The target was the bacterial divalent-cation tolerance protein CutA: MIPQKTSKAIVIFITAASNNEAKKIGHILIEENLIACCNIVQSVESIFRWQGKLHSEQEVLMLCKTREELFGTIEKRVRQLHSYEVPEIIAMPITQGSEDYLNWIVKETKPDQETRDK

The starting design was a 72-residue minibinder: MEELRKEIIRLSKELEELYEEVKSKVEIPIRLAYSILSLIDAEKTVESPRYKITEQVIKEFKEAIEYLEERR

Predicted starting complex, target first:
Amino acid sequence: MIPQKTSKAIVIFITAASNNEAKKIGHILIEENLIACCNIVQSVESIFRWQGKLHSEQEVLMLCKTREELFGTIEKRVRQLHSYEVPEIIAMPITQGSEDYLNWIVKETKPDQETRDK
Amino acid sequence: MEELRKEIIRLSKELEELYEEVKSKVEIPIRLAYSILSLIDAEKTVESPRYKITEQVIKEFKEAIEYLEERR
């Protein structure tokens, strides 16, 4: 039995430049047990201002479910994998969810201490 | 900056041709395939002002090409 506090689950939103980039990042994060899963939402139009100029680009949105304490590690890893200099990596807490699903997120991700295998 | 951007576009096209050739002959692990395909996407995605246009990106292209060349 592992004496462990209840971890809070979060959704991390990551905007990727392409579907292939989203798949690359998603697979790596899952293989490294940094996230339990991710949804990949295609065909997102992103409208933003950059250096005074308005841009519109087609992008892909990732919804990654994981533990709150893993955010910093995930941000570092995604910055290494992402094609952008400053990628969008933001998080929101999951305030409610079915118990079995939330427990599954914890089970599939690294605990407070790193584990080599799932 | 403009020279690196042109080089990234050139390398993305070279990588795409090589990827298509090699994948027809050898199974490429799925995670690596997505990494290579993500690099190939640079032909279009490099137009974004947010895209990293750096020598490190050039190195990543060259490493992917080398990997595939060894498997031709």
């Amino acid at each position: 039995m592992i004496p462990q506090k209840t971890s809070k689950a979060i959704v991390i939103f990551i905007t990727a430049a392409s579907n292939n980039e989203a798949k690359k990042i998603g697979h790596i994060l899952i293989e490294e047990n940094l996230i339990a899963c991710c949804n990949i939402v295609q065909s997102v139009e992103s409208i933003f201002r950059w250096q005074g100029k308005l841009h519109s680009e087609q992008e892909v949105l990732m919804l990654c479910k994981t533990r709150e304490e893993l955010f910093g590690t995930i941000e570092k890893r995604v910055r290494q994998l992402h094609s952008y200099e400053v990628p969008e990596i933001i998080a929101m807490p999951i305030t409610q969810g079915s118990e079995d699903y939330l427990n599954w997120i914890v089970k599939e991700t690294k605990p407070d201490q790193e584990t080599r295998d799932k | 900056m403009e020279e690196l951007r042109k080089e990234i576009i050139r390398l993305s096209k070279e990588l795409e041709e090589l990827y298509e050739e090699v994948k027809s002959k050898v199974e490429i692990p799925i995670r690596l395939a997505y990494s290579i395909l993500s690099l190939i996407d640079a032909e279009k995605t490099v137009e974004s002002p947010r895209y990293k246009i750096t020598e490190q990106v050039i190195k990543e292209f060259k490493e992917a090409i080398e990997y595939l060349e060894e498997r031709r």

The site had two parts. The binder's second helix lay along target residues A17 to E31, while its loop at positions 48–52 met the target's aromatic F48 and W50, acidic E57 and E59, and H82–E85 loop. All structures and binding changes came from a predictive model, and none was measured. Each trial was compared with the reference, the best design up to that point.

## Trial 1

R31S+S38A was predicted to boost binding and became the reference. In the binder's helix, S31 hydrogen-bonded to target E31 where arginine had formed a salt bridge and touched target I28. A38 stayed against target N20 and E21, and binder I30 gained contact with target H27. Smaller side chains may have let the helix settle better, though neither replacement was tested alone.

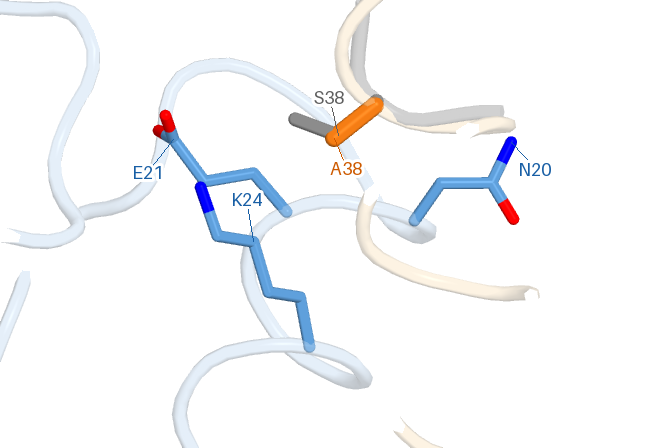
S38A beside target N20, E21 and K24, with the old side chain gray, the new one orange and target residues blue. These views use one predicted model apiece and draw its polar contacts as dashes; the description keeps to bonds found in a majority of the models.

## Trial 2

With P49Q+R50L, predicted binding was far weaker, and the model could not place the binder reliably. P49 had rested on target F48, W50 and H55, while R50 had paired with target E57 and E59. Losing proline's rigidity or arginine's charge could have unsettled the loop.

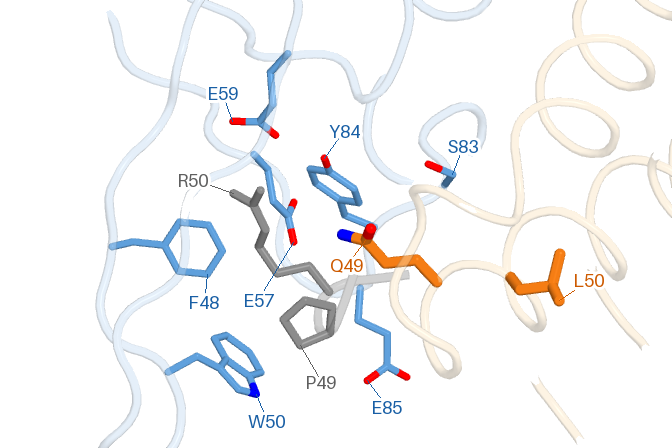
P49Q+R50L overlaid on the reference pose, near target F48, W50, E57 and E59.

## Trial 3

L37Y+D41Y was expected to be a much weaker binder. No dependable binding mode emerged. L37 had touched target N20, and D41 had hydrogen-bonded to target S18 and N20, a small polar patch that may not accommodate bulky rings.

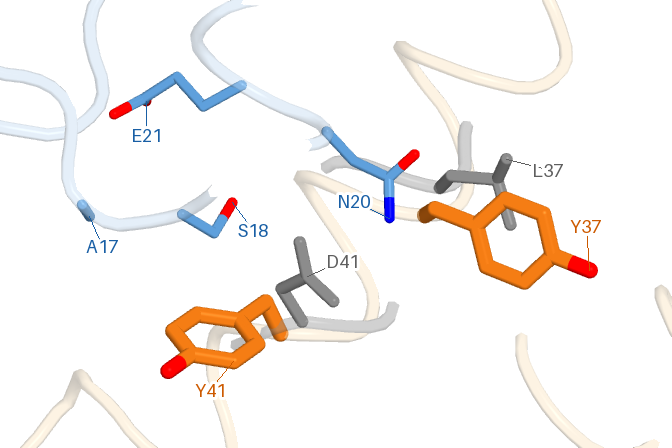
L37Y+D41Y near target A17, S18, N20 and E21.

## Trial 4

The predicted effect of P49Y+K52N was strongly negative. Y49 still met target W50 and H55 but no longer F48. N52 retained the backbone hydrogen bond to target S83, yet lost lysine's bond to the target H82 backbone and its packing against S83 and Y84, presumably because asparagine is too short.

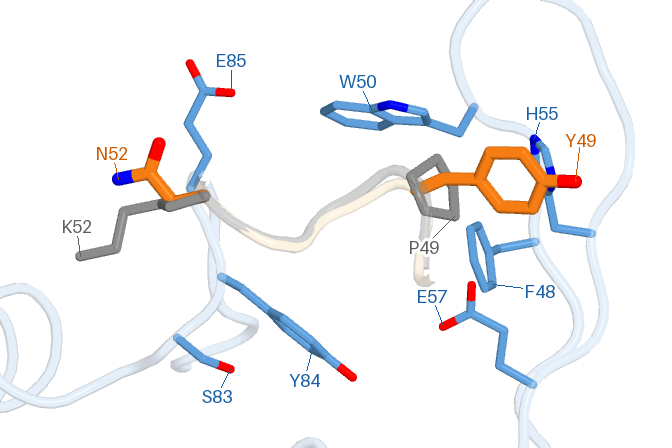
P49Y+K52N with target F48, W50, H55 and S83–E85.

## Trial 5

L37Y+R50W was predicted to diminish binding sharply, leaving the binder's placement uncertain. Tryptophan might suit the target's aromatic residues, but cannot reproduce R50's salt bridges. Y37 may also have crowded target N20.

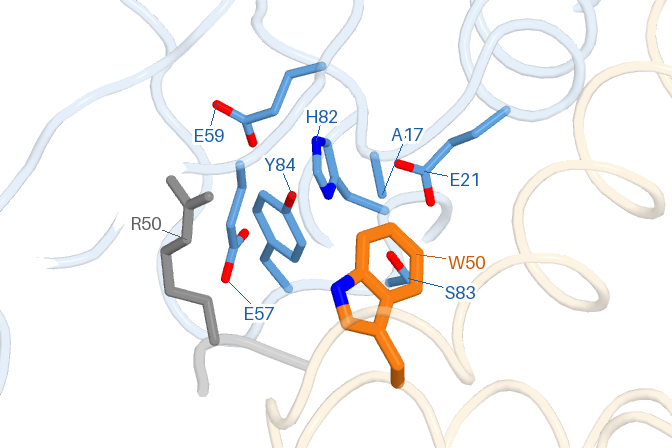
R50W superimposed on the reference pose, near target E57, E59 and Y84.

## Trial 6

Y34E+R50E was predicted to bind far more weakly, and its pose was unreliable. The helix gave up a ring that had lain across target K23, K24 and H27. The loop's charge reversal would be expected to repel target E57 and E59.

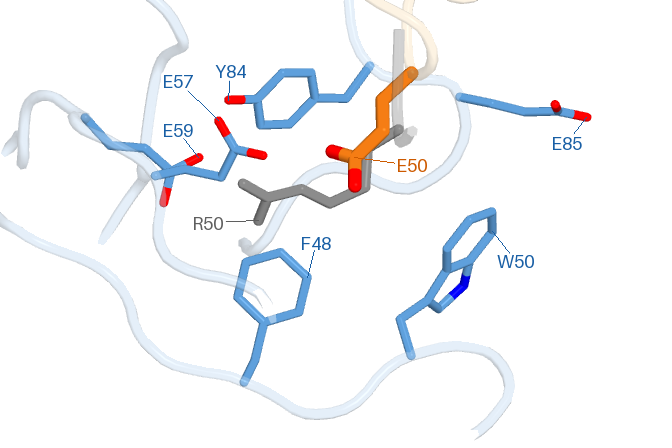
R50E with target F48, W50, E57 and E59.

## Trial 7

For R50F+K52R, predicted binding was much weaker. The model found no convincing arrangement. R52 conserved lysine's positive charge, so the likelier cause was F50, which could not pair with the target's glutamates.

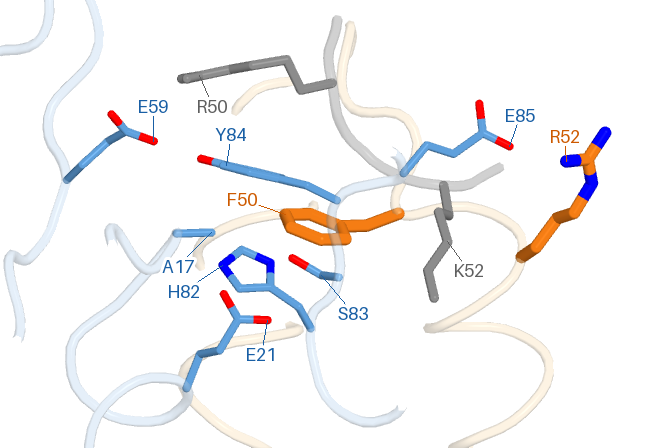
R50F+K52R laid onto the reference pose, near target E59 and H82–E85.

## Trial 8

S48R+K52R was expected to be a stronger binder and became the reference. S48 had hydrogen-bonded only to target E57. The longer R48 lay against target E57 and Y84, hydrogen-bonding to Y84 and to the backbones of target A17 and Q58. R52 reproduced lysine's contacts with target H82–E85. The new network suggests that R48 contributed more, although its effect was not isolated. In this reference, binder R50 retained its salt bridge to target E59 but not to E57.

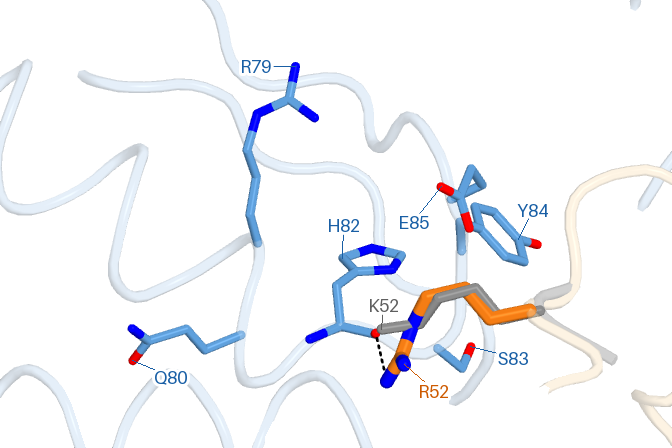
K52R beside target H82, S83, Y84 and E85.

## Trial 9

L37M+R50M had a negative predicted effect. M37 touched target N20 as leucine had. M50 preserved packing with target F48 and Y84 and the backbone bond to E85, but lost target W50 and the E59 salt bridge. Binder R52 also lost contact with target Y84. Methionine apparently mimicked arginine's flexible stem without replacing its charged tip.

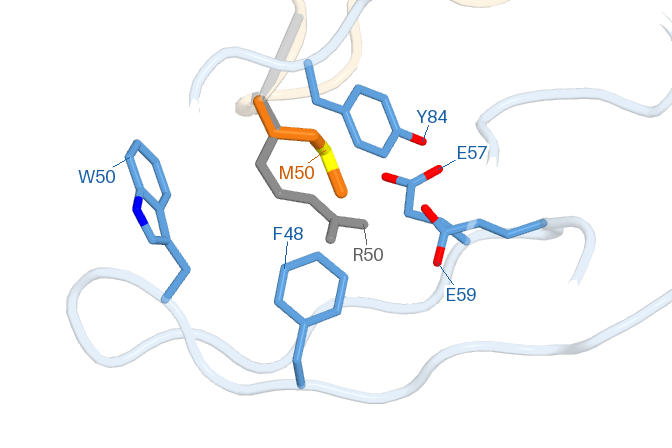
R50M among target F48, W50, E57, E59 and Y84.

## Trial 10

D41Q+R52H was predicted to diminish binding greatly. Q41 maintained the hydrogen bonds to target S18 and N20, though without aspartate's charge. H52 no longer bonded to the target H82 backbone or lay against S83 and Y84, suggesting that a compact ring lacked the reach.

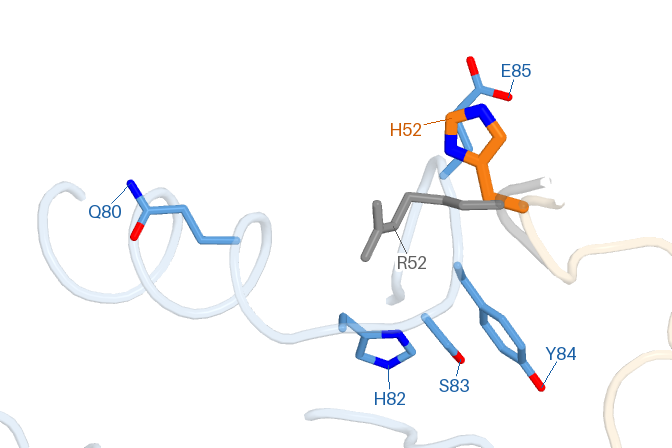
R52H next to target H82–E85.

## Trial 11

R50E+R52M was expected to be a far weaker binder. Its position on the target was unresolved. E50 would bring negative charge toward target E59, and methionine cannot donate the hydrogen bond that R52 gave to the target H82 backbone.

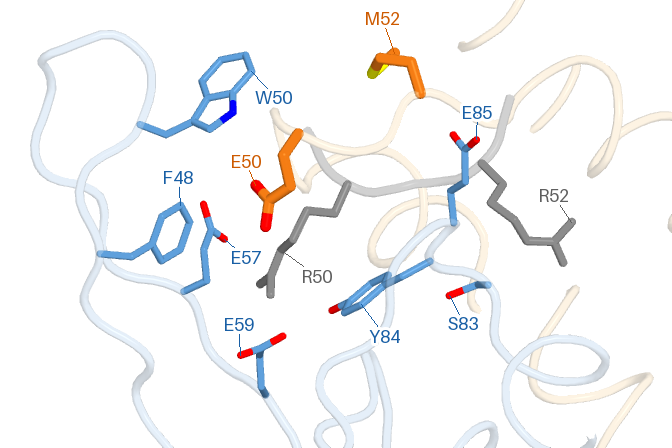
R50E+R52M near target E57, E59 and S83–E85.

## Trial 12

Predicted binding was weaker with L37E+R52K. E37 still touched target N20, while K52 kept arginine's contacts and added a hydrogen bond to the target R79 backbone. The contacts did not explain the decline, although E37 might have been repelled by nearby target E21.

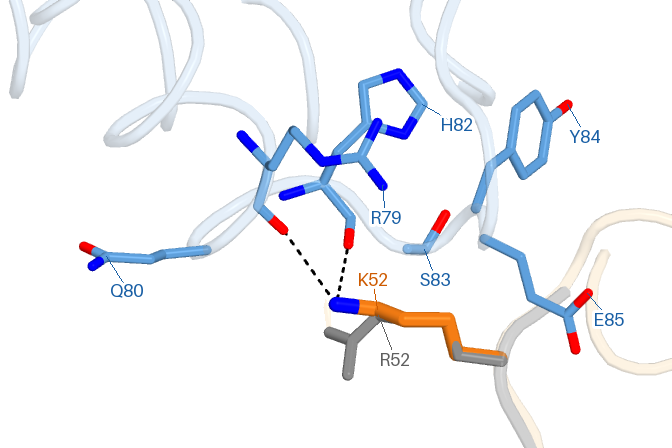
R52K with target R79 and H82–E85.

## Trial 13

D41G+R52Q had a strongly negative predicted effect. Glycine removed the hydrogen bonds to target S18 and N20 and may have destabilized the binder's helix. Q52 bonded to the target backbone at Y84 instead of H82 and lost packing against S83, keeping the backbone bond there.

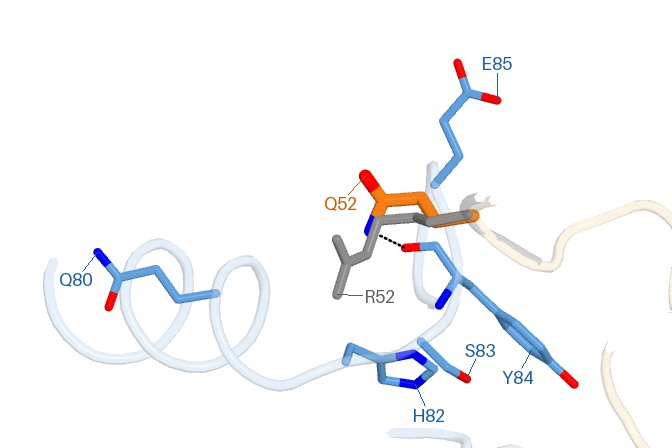
R52Q alongside target H82, S83, Y84 and E85.

## Trial 14

A38T+P49I was predicted to bind much more weakly, with no trustworthy pose. A branched threonine may have fitted poorly where A38 met target N20 and E21. Isoleucine lacks the backbone constraint that probably held P49 against target W50 and H55.

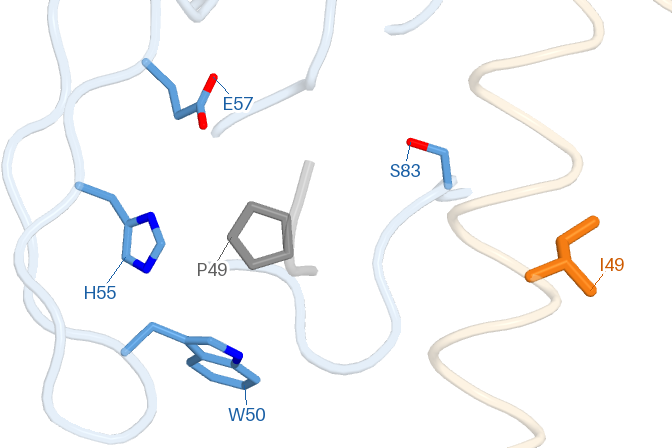
P49I overlaid on the reference pose, near target W50, H55, E57 and S83.

## Trial 15

With L37H+Y51L, predicted binding was far weaker. H37 remained against target N20, and L51 kept tyrosine's contact with target S83 while adding Y84. These contacts offered no clear explanation.

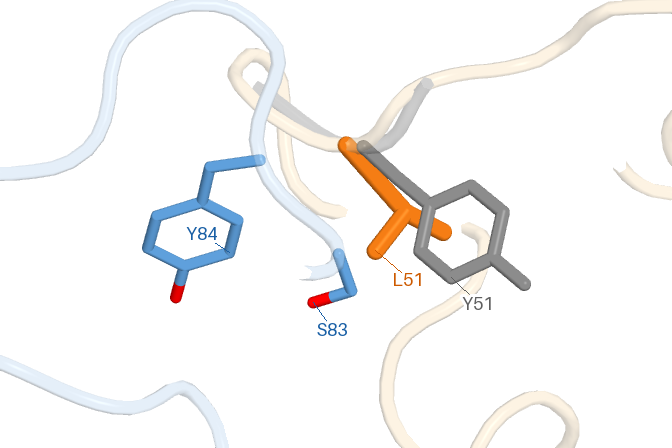
Y51L beside target S83 and Y84.

## Trial 16

R48L+R50E was predicted to diminish binding substantially. L48 lay against target A17, E57 and Y84 but made none of arginine's hydrogen bonds. E50 lost target F48 and W50 and sat close to target E59, turning a salt bridge into likely repulsion. Binder P49 also lost target W50, while binder T45 gained contact with target A17.

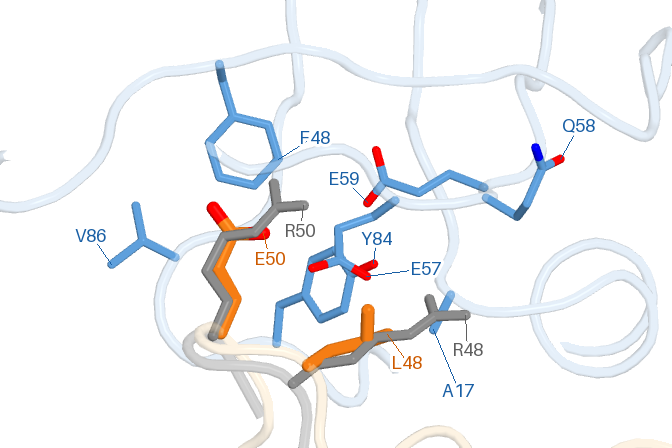
R48L+R50E with target A17, E57, Q58, E59 and Y84.

## Trial 17

R50I+Y51L was expected to be a much weaker binder. I50 preserved packing with target F48, W50 and Y84 but lacked the E59 salt bridge. L51 still touched target S83, while binder R52 lost its packing against target Y84 and E85. Nonpolar contact at position 50 seemed insufficient, although L51 may have shared responsibility.

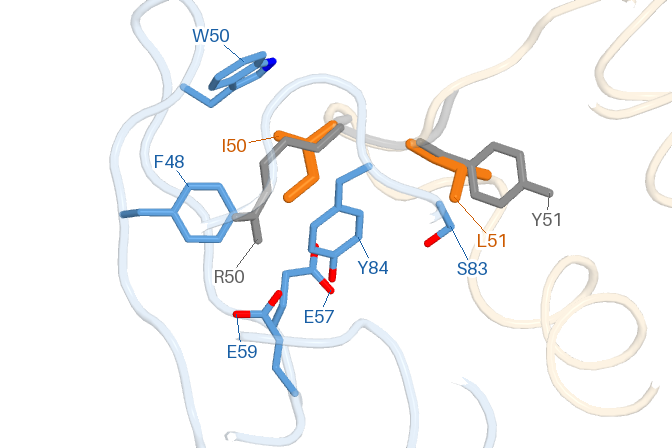
R50I+Y51L among target F48, W50, E59, S83 and Y84.

## What the predictions favored

The best design came from trial 8 and carried R31S+S38A+S48R+K52R: MEELRKEIIRLSKELEELYEEVKSKVEIPISLAYSILALIDAEKTVERPRYRITEQVIKEFKEAIEYLEERR

It was predicted to bind far more tightly than the starting design, and its interface was modelled with confidence.

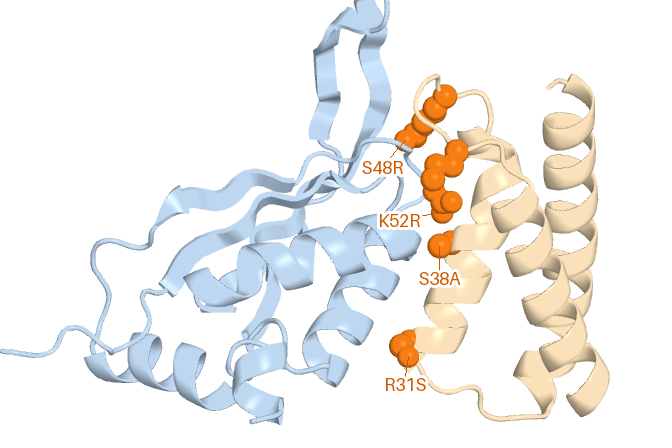
The final complex, with the target pale blue, the binder pale orange and the replaced side chains as orange spheres.

Because replacements came in pairs, preferences at single positions remain inferences. In the binder's loop, the predictions favored long, positively charged hydrogen-bond donors: R48 reaching target A17, Q58 and Y84; R50 lying on target F48, W50 and Y84 while pairing with E59; and arginine, or possibly lysine, at 52 reaching the target H82 backbone. They also favored retaining P49 against target W50 and H55, and Y51 against target S83.

Along the binder's helix, the predictions favored small residues at 31 and 38, Y34 across target K23, K24 and H27, L37 against target N20, and D41 bonded to target S18 and N20. They argued against acidic or nonpolar residues at binder position 50, shorter or uncharged ones at 52, and bulky rings facing target S18 and N20.